Engineer: The target is a blue (type 1) copper domain-containing protein from Halobacteria, possibly just one domain of it: MTEVASGPEGRLRFDPETIEISTGTTVRWIAESPGHNVTSKPGASEKCENPEGADPFASYDGDEHYTVMEEGATFEHTFDVAGEYVYVCAPHEGQGMVGEITVTE

The starting design is an 82-residue minibinder: SNHLSSRLMRRVRKLVEKRKRLKIREIEENGKLNEDGIASAERWSEEAVEKAEQGKVEVAIKAFRAFFGEEPVKEFIRVLAQ

Backbone model:
Amino acid sequence: MTEVASGPEGRLRFDPETIEISTGTTVRWIAESPGHNVTSKPGASEKCENPEGADPFASYDGDEHYTVMEEGATFEHTFDVAGEYVYVCAPHEGQGMVGEITVTE
Amino acid sequence: SNHLSSRLMRRVRKLVEKRKRLKIREIEENGKLNEDGIASAERWSEEAVEKAEQGKVEVAIKAFRAFFGEEPVKEFIRVLAQ
């Protein structure tokens, strides 16, 4: 399991911003300040990228991209498709809150 | 669904425009102003206004809070309660 902090010390960042994992790895995001979400959905930002064959992941259902996690909440996703992912905090992607995940076989 | 009155929507639009300008200024003062930051402020401002126009007050509040934060949303809620 790999952990990523969302908004540590109130910064508009994922920490680490970039990770490399193998297929089958579960990533756990921890909301360390209010006002953040985790999403690779194309509708959330044009920056979002998913490898061919991978469904987008998000800490919320549907297309309400303003839906944020409570402080202290967690979101987990297991990556079974290799490739390059780009995800964001939808409210803060314009302020640089962007994450990258490289998944290798 | 019921739409908000024209008078109330005028006040909503004025508040959102004020907060958008303040947010852009904040981003600029942090040295991060760029086209992405401006587009984001415009996108989320439009989202809040559109949901309010549709009478989706709780959704409008959620969208506003997500982008503008906890302190600015208090003012937005006060306007919507008129």
């Amino acid at each position: 399991m790999t952990e990523v902090a969302s908004g540590p010390e109130g910064r508009l960042r994922f920490d680490p911003e970039t990770i490399e994992i193998s297929t089958g790895t579960t990533v756990r995001w921890i909301a360390e300040s209010p006002g953040h979400n985790v999403t690779s959905k194309p509708g959330a930002s044009e920056k979002c990228e998913n490898p061919e064959g991978a469904d987008p992941f998000a800490s919320y259902d549907g297309d309400e991209h303003y839906t944020v996690m409570e402080e202290g909440a967690t979101f987990e996703h297991t990556f079974d498709v290799a490739g390059e992912y780009v995800y964001v905090c939808a409210p803060h992607e314009g302020q640089g809150m962007v994450g990258e995940i490289t998944v290798t076989e | 669904s019921n739409h908000l009155s024209s008078r109330l929507m005028r006040r909503v639009r004025k508040l959102v425009e004020k907060r958008k300008r303040l947010k852009i200024r904040e981003i600029e003062e942090n040295g991060k102003l760029n086209e992405d930051g401006i587009a984001s402020a415009e996108r989320w401002s439009e989202e809040a206004v559109e949901k309010a126009e549709q009478g989706k007050v709780e959704v409008a509040i959620k969208a506003f809070r997500a982008f503008f934060g906890e302190e600015p949303v208090k003012e937005f809620i006060r306007v919507l309660a008129q």

Where does it sit?

Analyst: Mostly on the target's loops. All structures and outcomes here are model predictions, untested by experiment. Binder Trp44 rests against target His65, Tyr66, Ala90 and Pro91, while Val59, Lys62, Ala63 and Ala66 of the binder's third helix gather around target Tyr66. Other contacts reach target Gly43, Ala44, Lys47, Gly94 and Gln95.

Engineer: If isoleucine 27 to leucine went into the binder, would the complex be more or less stable?

Analyst: Much less stable, by prediction. Binder Ile27, in the first helix, leans on target Gln95, and the leucine variant has no reliable placement. The two side chains are isomers, so shape probably matters.

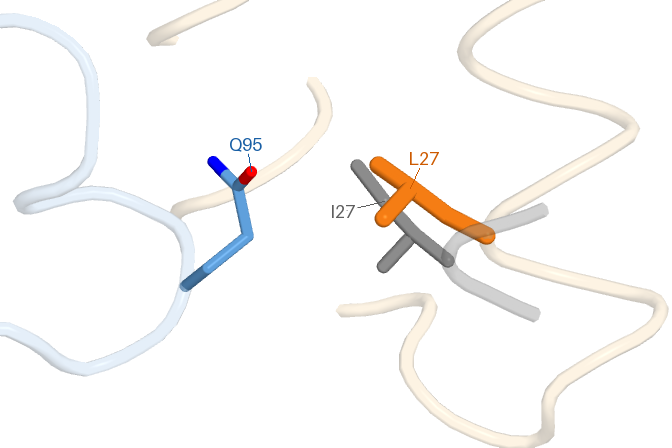
Isoleucine 27 to leucine beside target Gln95, with the old side chain gray, the new one orange and the target blue. Only one of the repeated predictions is pictured each time, with dashes for its possible hydrogen bonds; the text follows the consensus of the predictions, so the two can differ.

Engineer: How does alanine 66 to glutamine change the binder's affinity?

Analyst: It is predicted to lower it sharply. Binder Ala66 nestles against target Tyr66 and Pro91, and no convincing complex emerges with glutamine. A spot that suits a methyl group may lack room for more.

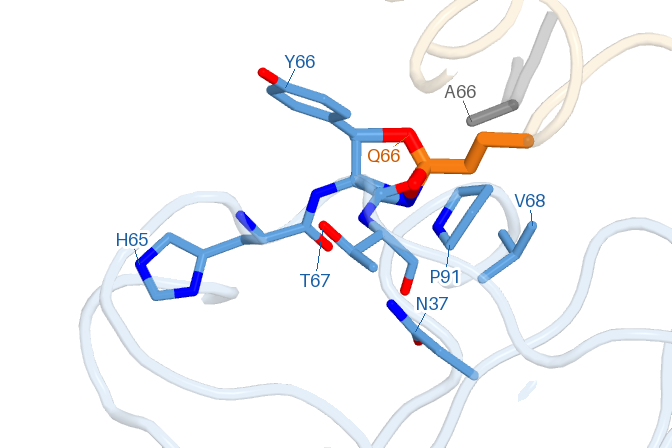
Alanine 66 to glutamine, with target residues including His65, Tyr66 and Pro91.

Engineer: Predict the direction in which aspartate 36 to asparagine shifts affinity.

Analyst: Downward, with a large expected drop. Binder Asp36, in the second helix, forms a salt bridge with target Lys47 and touches target Gly94. Asparagine leaves the docking uncertain. It is similar in size but neutral, which suggests the charge matters.

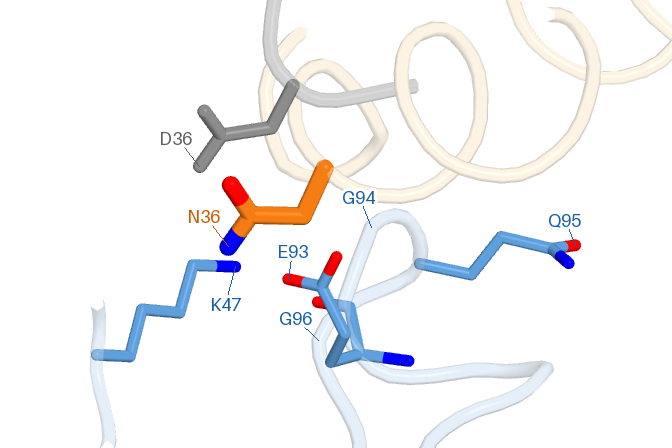
Aspartate 36 to asparagine, overlaid on the earlier pose near target Lys47 and Gly94.

Engineer: Would glycine 37 to serine make the complex more or less stable?

Analyst: More stable in the model, so this variant becomes the incumbent, the design that further mutations build on. Binder residue 37 keeps its backbone hydrogen bond to the backbone of target Gly94. Binder Lys32 gains contact with target Gln95, while binder Asp36 stops touching Gly94. Serine may steady the second helix, being less flexible than glycine yet still small.

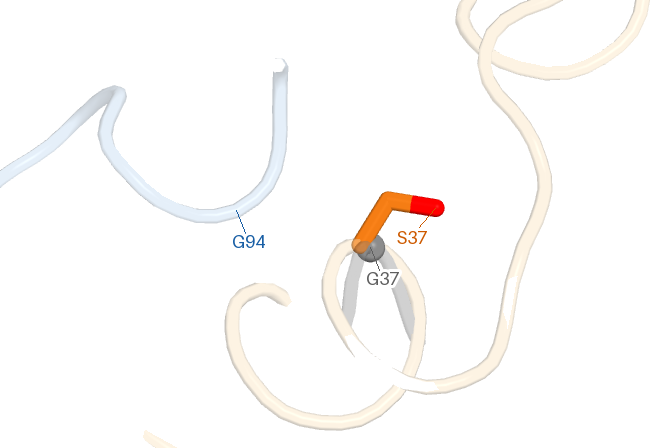
Glycine 37 to serine beside target Gly94.

Engineer: What does lysine 32 to arginine do to affinity?

Analyst: It probably leaves it unchanged, going by the prediction, so lysine stays. Binder Lys32, in a loop, lies against target Gln95 and near the similarly positive target Arg13. Arginine instead hydrogen-bonds to the Gln95 backbone, and binder Asp36 touches target Gly94 again, an apparently even trade.

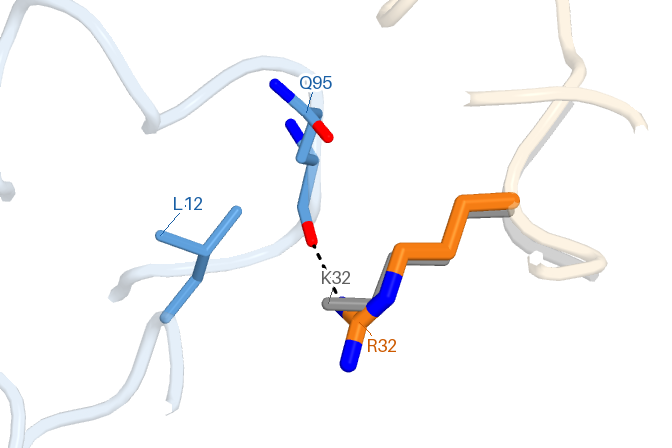
Lysine 32 to arginine with target Leu12 and Gln95.

Engineer: Which way does affinity move with serine 40 to aspartate plus alanine 48 to isoleucine?

Analyst: Downward; predicted affinity drops. Both sit in the binder's second helix, where residue 48 has no lasting target contact either way. Ser40 only grazes target Pro91, Glu93 and Gly94, whereas aspartate presses on Gly94 and puts negative charge near Glu93, as binder Asp36 now does too. Binder Arg43 swaps its hydrogen bonds to target Gly43 and Ala44 for a salt bridge with Glu93, and binder Trp44 loses target His65. Repulsion is a plausible cause, but neither mutation is tried alone.

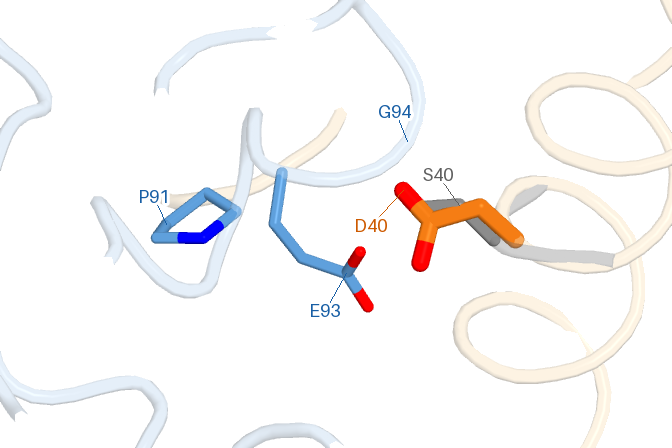
Serine 40 to aspartate with target Pro91, Glu93 and Gly94.

Engineer: With serine 37 to leucine, is the complex more or less stable?

Analyst: Far less stable, as modelled. Binder Ser37 bonds backbone to backbone with target Gly94, and the leucine variant finds no dependable fit. Such a close approach probably leaves little space for bulk.

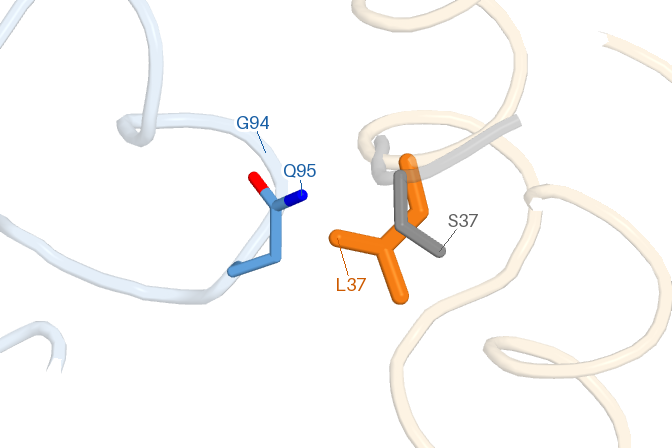
Serine 37 to leucine with target Gly94 and Gln95.

Engineer: How do isoleucine 24 to leucine and lysine 56 to glutamate together change affinity?

Analyst: They are predicted to raise it, and both join the incumbent. Neither binder position, 24 in the first helix or 56 in a loop, consistently touches the target before or after. Binder Asp36 regains target Gly94, and binder Trp44 loses target His65. These contacts don't explain the gain, and neither mutation can be singled out.

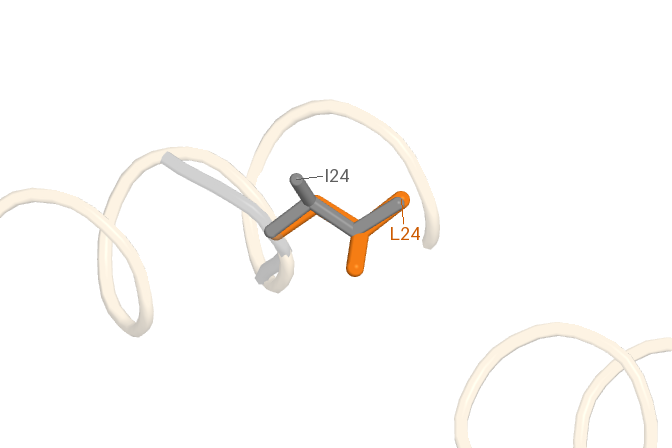
Isoleucine 24 to leucine, with no target residue close enough to draw.

Engineer: Predict the affinity shift for aspartate 36 to threonine with arginine 43 to phenylalanine.

Analyst: Steeply downward, by prediction. In the incumbent, Asp36 pairs with target Lys47, and Arg43 hydrogen-bonds to the backbone of target Gly43 and Ala44. The variant cannot be placed with any certainty. Threonine lacks the charge and phenylalanine the hydrogen-bond donors, so either could be responsible.

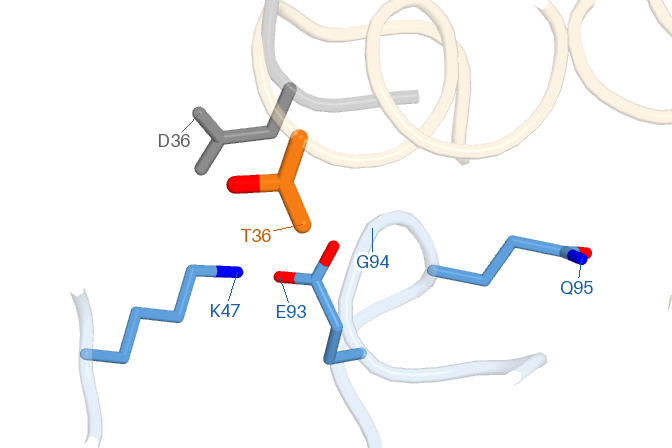
Aspartate 36 to threonine, overlaid on the earlier pose near target Lys47 and Gly94.

Engineer: If alanine 63 to valine went in, would the complex be more or less stable?

Analyst: More stable, as computed, and the mutation is carried forward. Both side chains rest on target Tyr66 from the binder's third helix. With no new partner appearing, valine's extra methyl groups may simply cover the ring better.

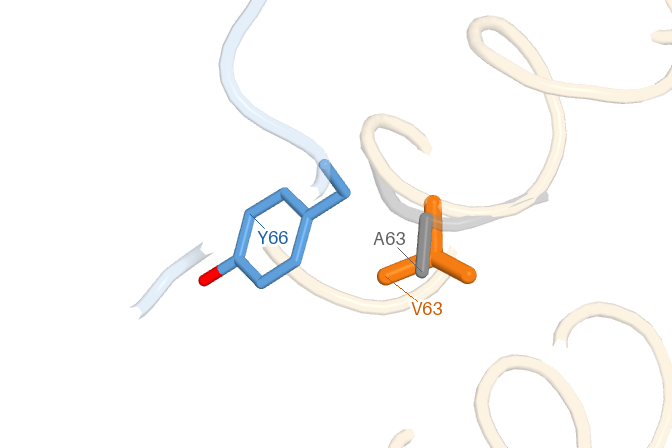
Alanine 63 to valine beside target Tyr66.

Engineer: How does serine 37 to threonine change affinity?

Analyst: It is expected to lower it greatly. Binder Thr37 touches target Gln95 but lacks serine's backbone hydrogen bond to target Gly94, and binder Lys32 loses Gln95. Even one added methyl group seems to crowd this spot.

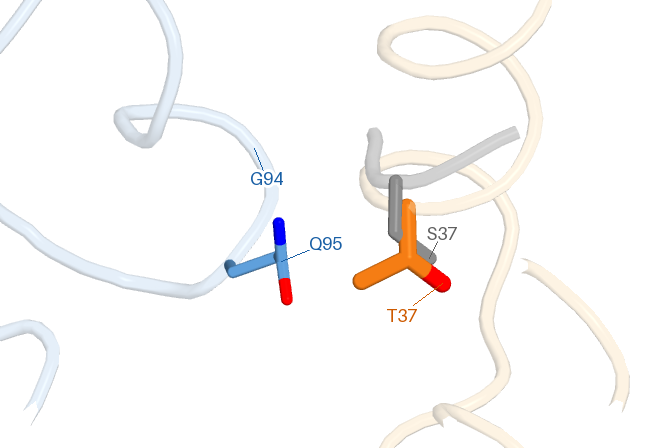
Serine 37 to threonine with target Gly94 and Gln95.

Engineer: In which direction does alanine 66 to tyrosine shift the binder's affinity?

Analyst: Downward; modelled affinity falls a long way. Binder Ala66 fits against target Tyr66 and Pro91, whereas tyrosine yields no trustworthy arrangement. As with glutamine, size is the likely obstacle.

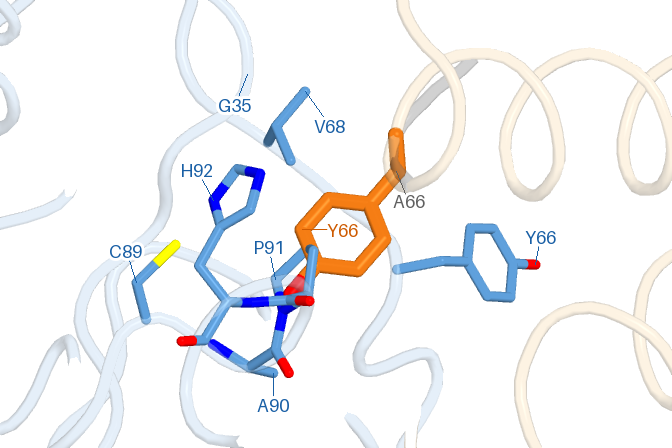
Alanine 66 to tyrosine, overlaid on the earlier pose near target Tyr66, Ala90 and Pro91.

Engineer: Would arginine 43 to leucine leave the complex more or less stable?

Analyst: Much less stable in the prediction. The binder docks differently, with its Leu43 just brushing target His92 and Gln95. Leucine's side chain cannot replace arginine's hydrogen bonds to target Gly43 and Ala44, which presumably help set the orientation.

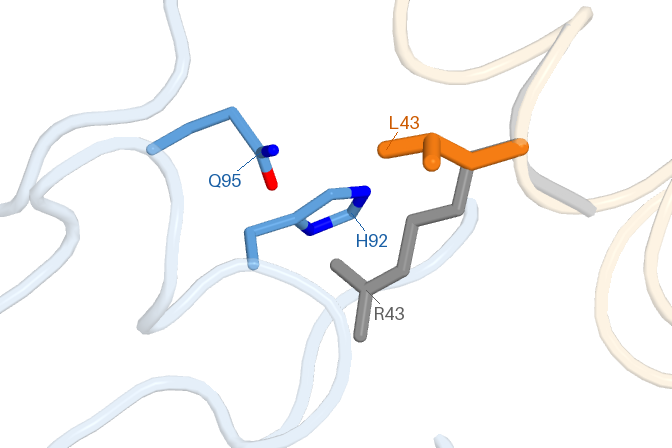
Arginine 43 to leucine near target His92 and Gln95, with the old binder overlaid on the new pose.

Engineer: What happens to affinity with aspartate 36 to arginine plus valine 63 to alanine?

Analyst: It is predicted to fall heavily. Binder Arg36 forms a salt bridge with target Glu46 but lies against target Lys47, putting like charges where opposite ones paired. Binder Ala63 still touches target Tyr66, now joined by binder Glu47. The charge reversal probably hurts, though alanine also undoes an earlier gain.

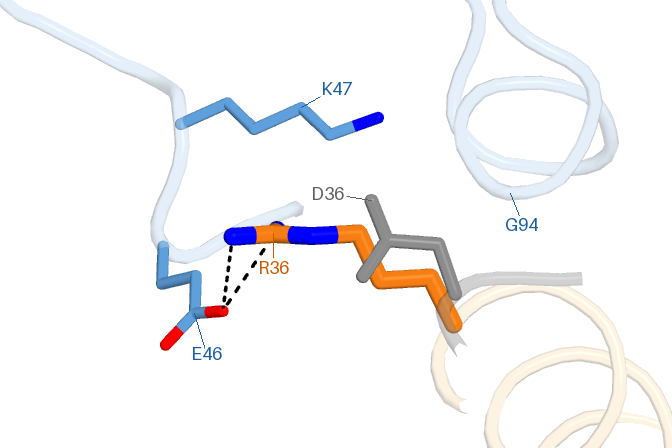
Aspartate 36 to arginine with target Glu46, Lys47 and Gly94.

Engineer: Predict where aspartate 36 to leucine with phenylalanine 67 to proline takes affinity.

Analyst: Downward, with a large computed loss. No clear binding mode emerges. Leucine cannot reproduce binder Asp36's salt bridge to target Lys47. Binder Phe67 only skims target Pro91 and Gln95, but proline could disrupt the third helix, so both mutations are suspect.

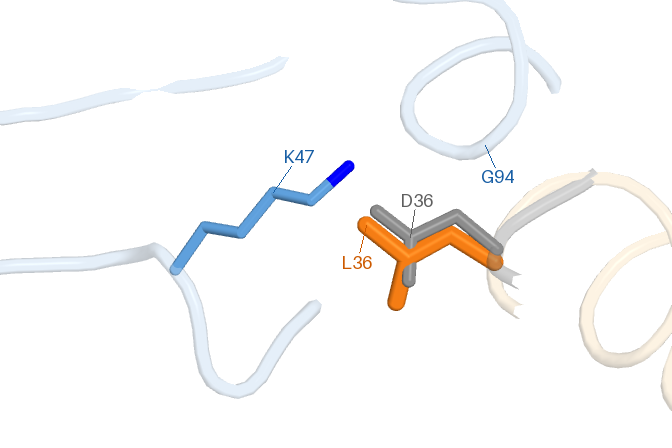
Aspartate 36 to leucine, overlaid on the earlier pose near target Lys47 and Gly94.

Engineer: If serine 37 to arginine and glutamate 47 to arginine went into the binder, would the complex be more or less stable?

Analyst: Far less stable, the model suggests, with no well-defined docking. Binder Ser37 hydrogen-bonds to target Gly94, while binder Glu47, also in the second helix, hardly reaches target Tyr66. Crowding at 37 would match leucine and threonine, but the other mutation may contribute.

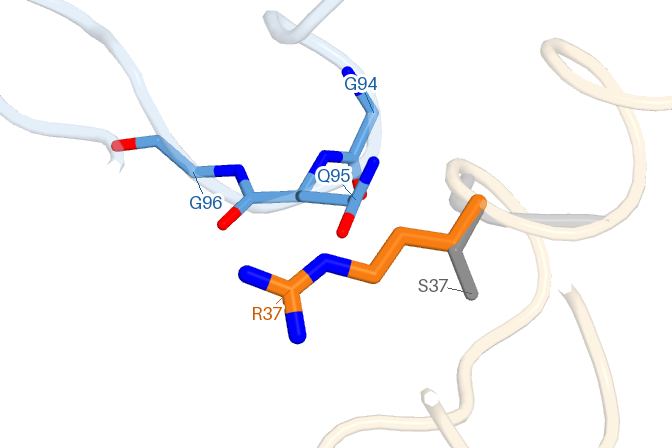
Serine 37 to arginine, overlaid on the earlier pose near target Gly94, Gln95 and Gly96.

Engineer: How does lysine 62 to leucine change affinity?

Analyst: Predicted affinity is about the same, so the incumbent stands. Either side chain lies against target Tyr66, suggesting that binder Lys62 contributes through its hydrocarbon stretch more than its charge.

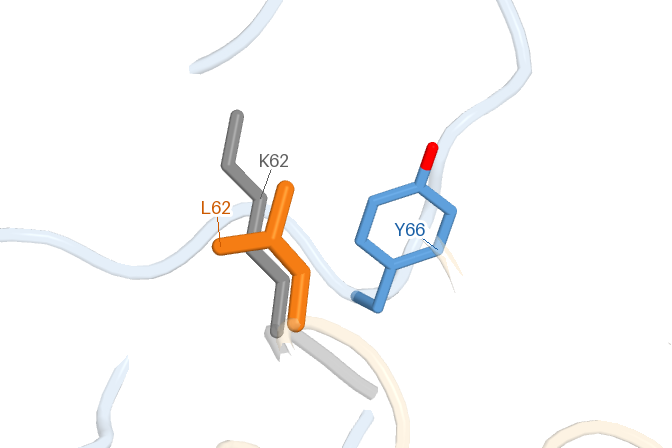
Lysine 62 to leucine beside target Tyr66.

Engineer: Which way does isoleucine 27 to leucine shift affinity in the present incumbent?

Analyst: Downward; expected affinity drops, though less severely than in the starting design. Binder Leu27 keeps isoleucine's contact with target Gln95, but binder Lys32 loses its own. Isoleucine's branching may let the two fit there together.

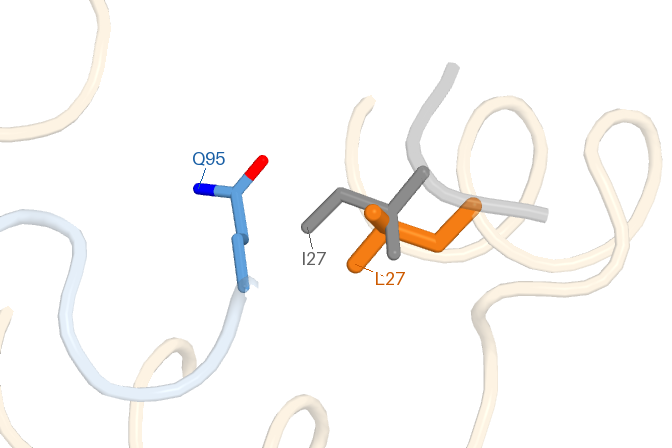
Isoleucine 27 to leucine beside target Gln95.

Engineer: Which design is best overall?

Analyst: The one combining glycine 37 to serine, isoleucine 24 to leucine, lysine 56 to glutamate and alanine 63 to valine. It is predicted to bind far better than the start, with a confidently modelled interface. Its sequence is: SNHLSSRLMRRVRKLVEKRKRLKLREIEENGKLNEDSIASAERWSEEAVEKAEQGEVEVAIKVFRAFFGEEPVKEFIRVLAQ

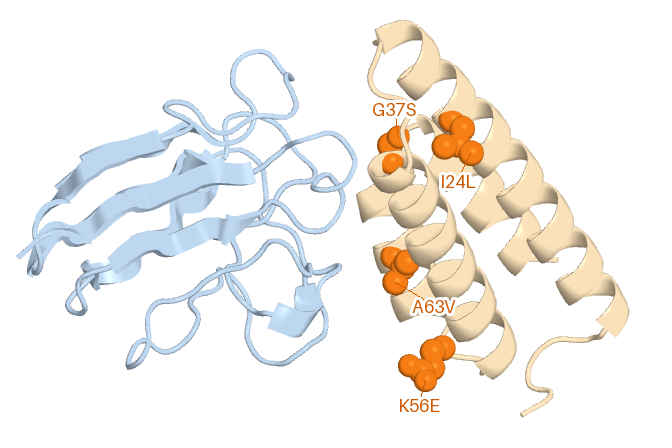
The final complex, with the target pale blue, the binder pale orange and side chains that differ from the start as orange spheres.

Engineer: What does this target want from a binder?

Analyst: The predictions favor polar anchors on the binder's second helix: a negative Asp36 facing target Lys47, a small Ser37 whose backbone can reach target Gly94, and Arg43 donating hydrogen bonds to the backbone of target Gly43 and Ala44. Against target Gln95, they prefer isoleucine to leucine at binder position 27 and accept lysine or arginine at 32.

They also favor nonpolar cover for target Tyr66 and Pro91. On the binder, that means valine over alanine at 63, a small alanine at 66, and lysine or leucine at 62, alongside Trp44 and Val59, whose alternatives remain untried. The binder changes to avoid are removing the negative charge at 36, putting a hydrophobic residue at 43, exceeding serine's size at 37, adding bulk at 66 and, less certainly, placing an acid at 40 near target Glu93.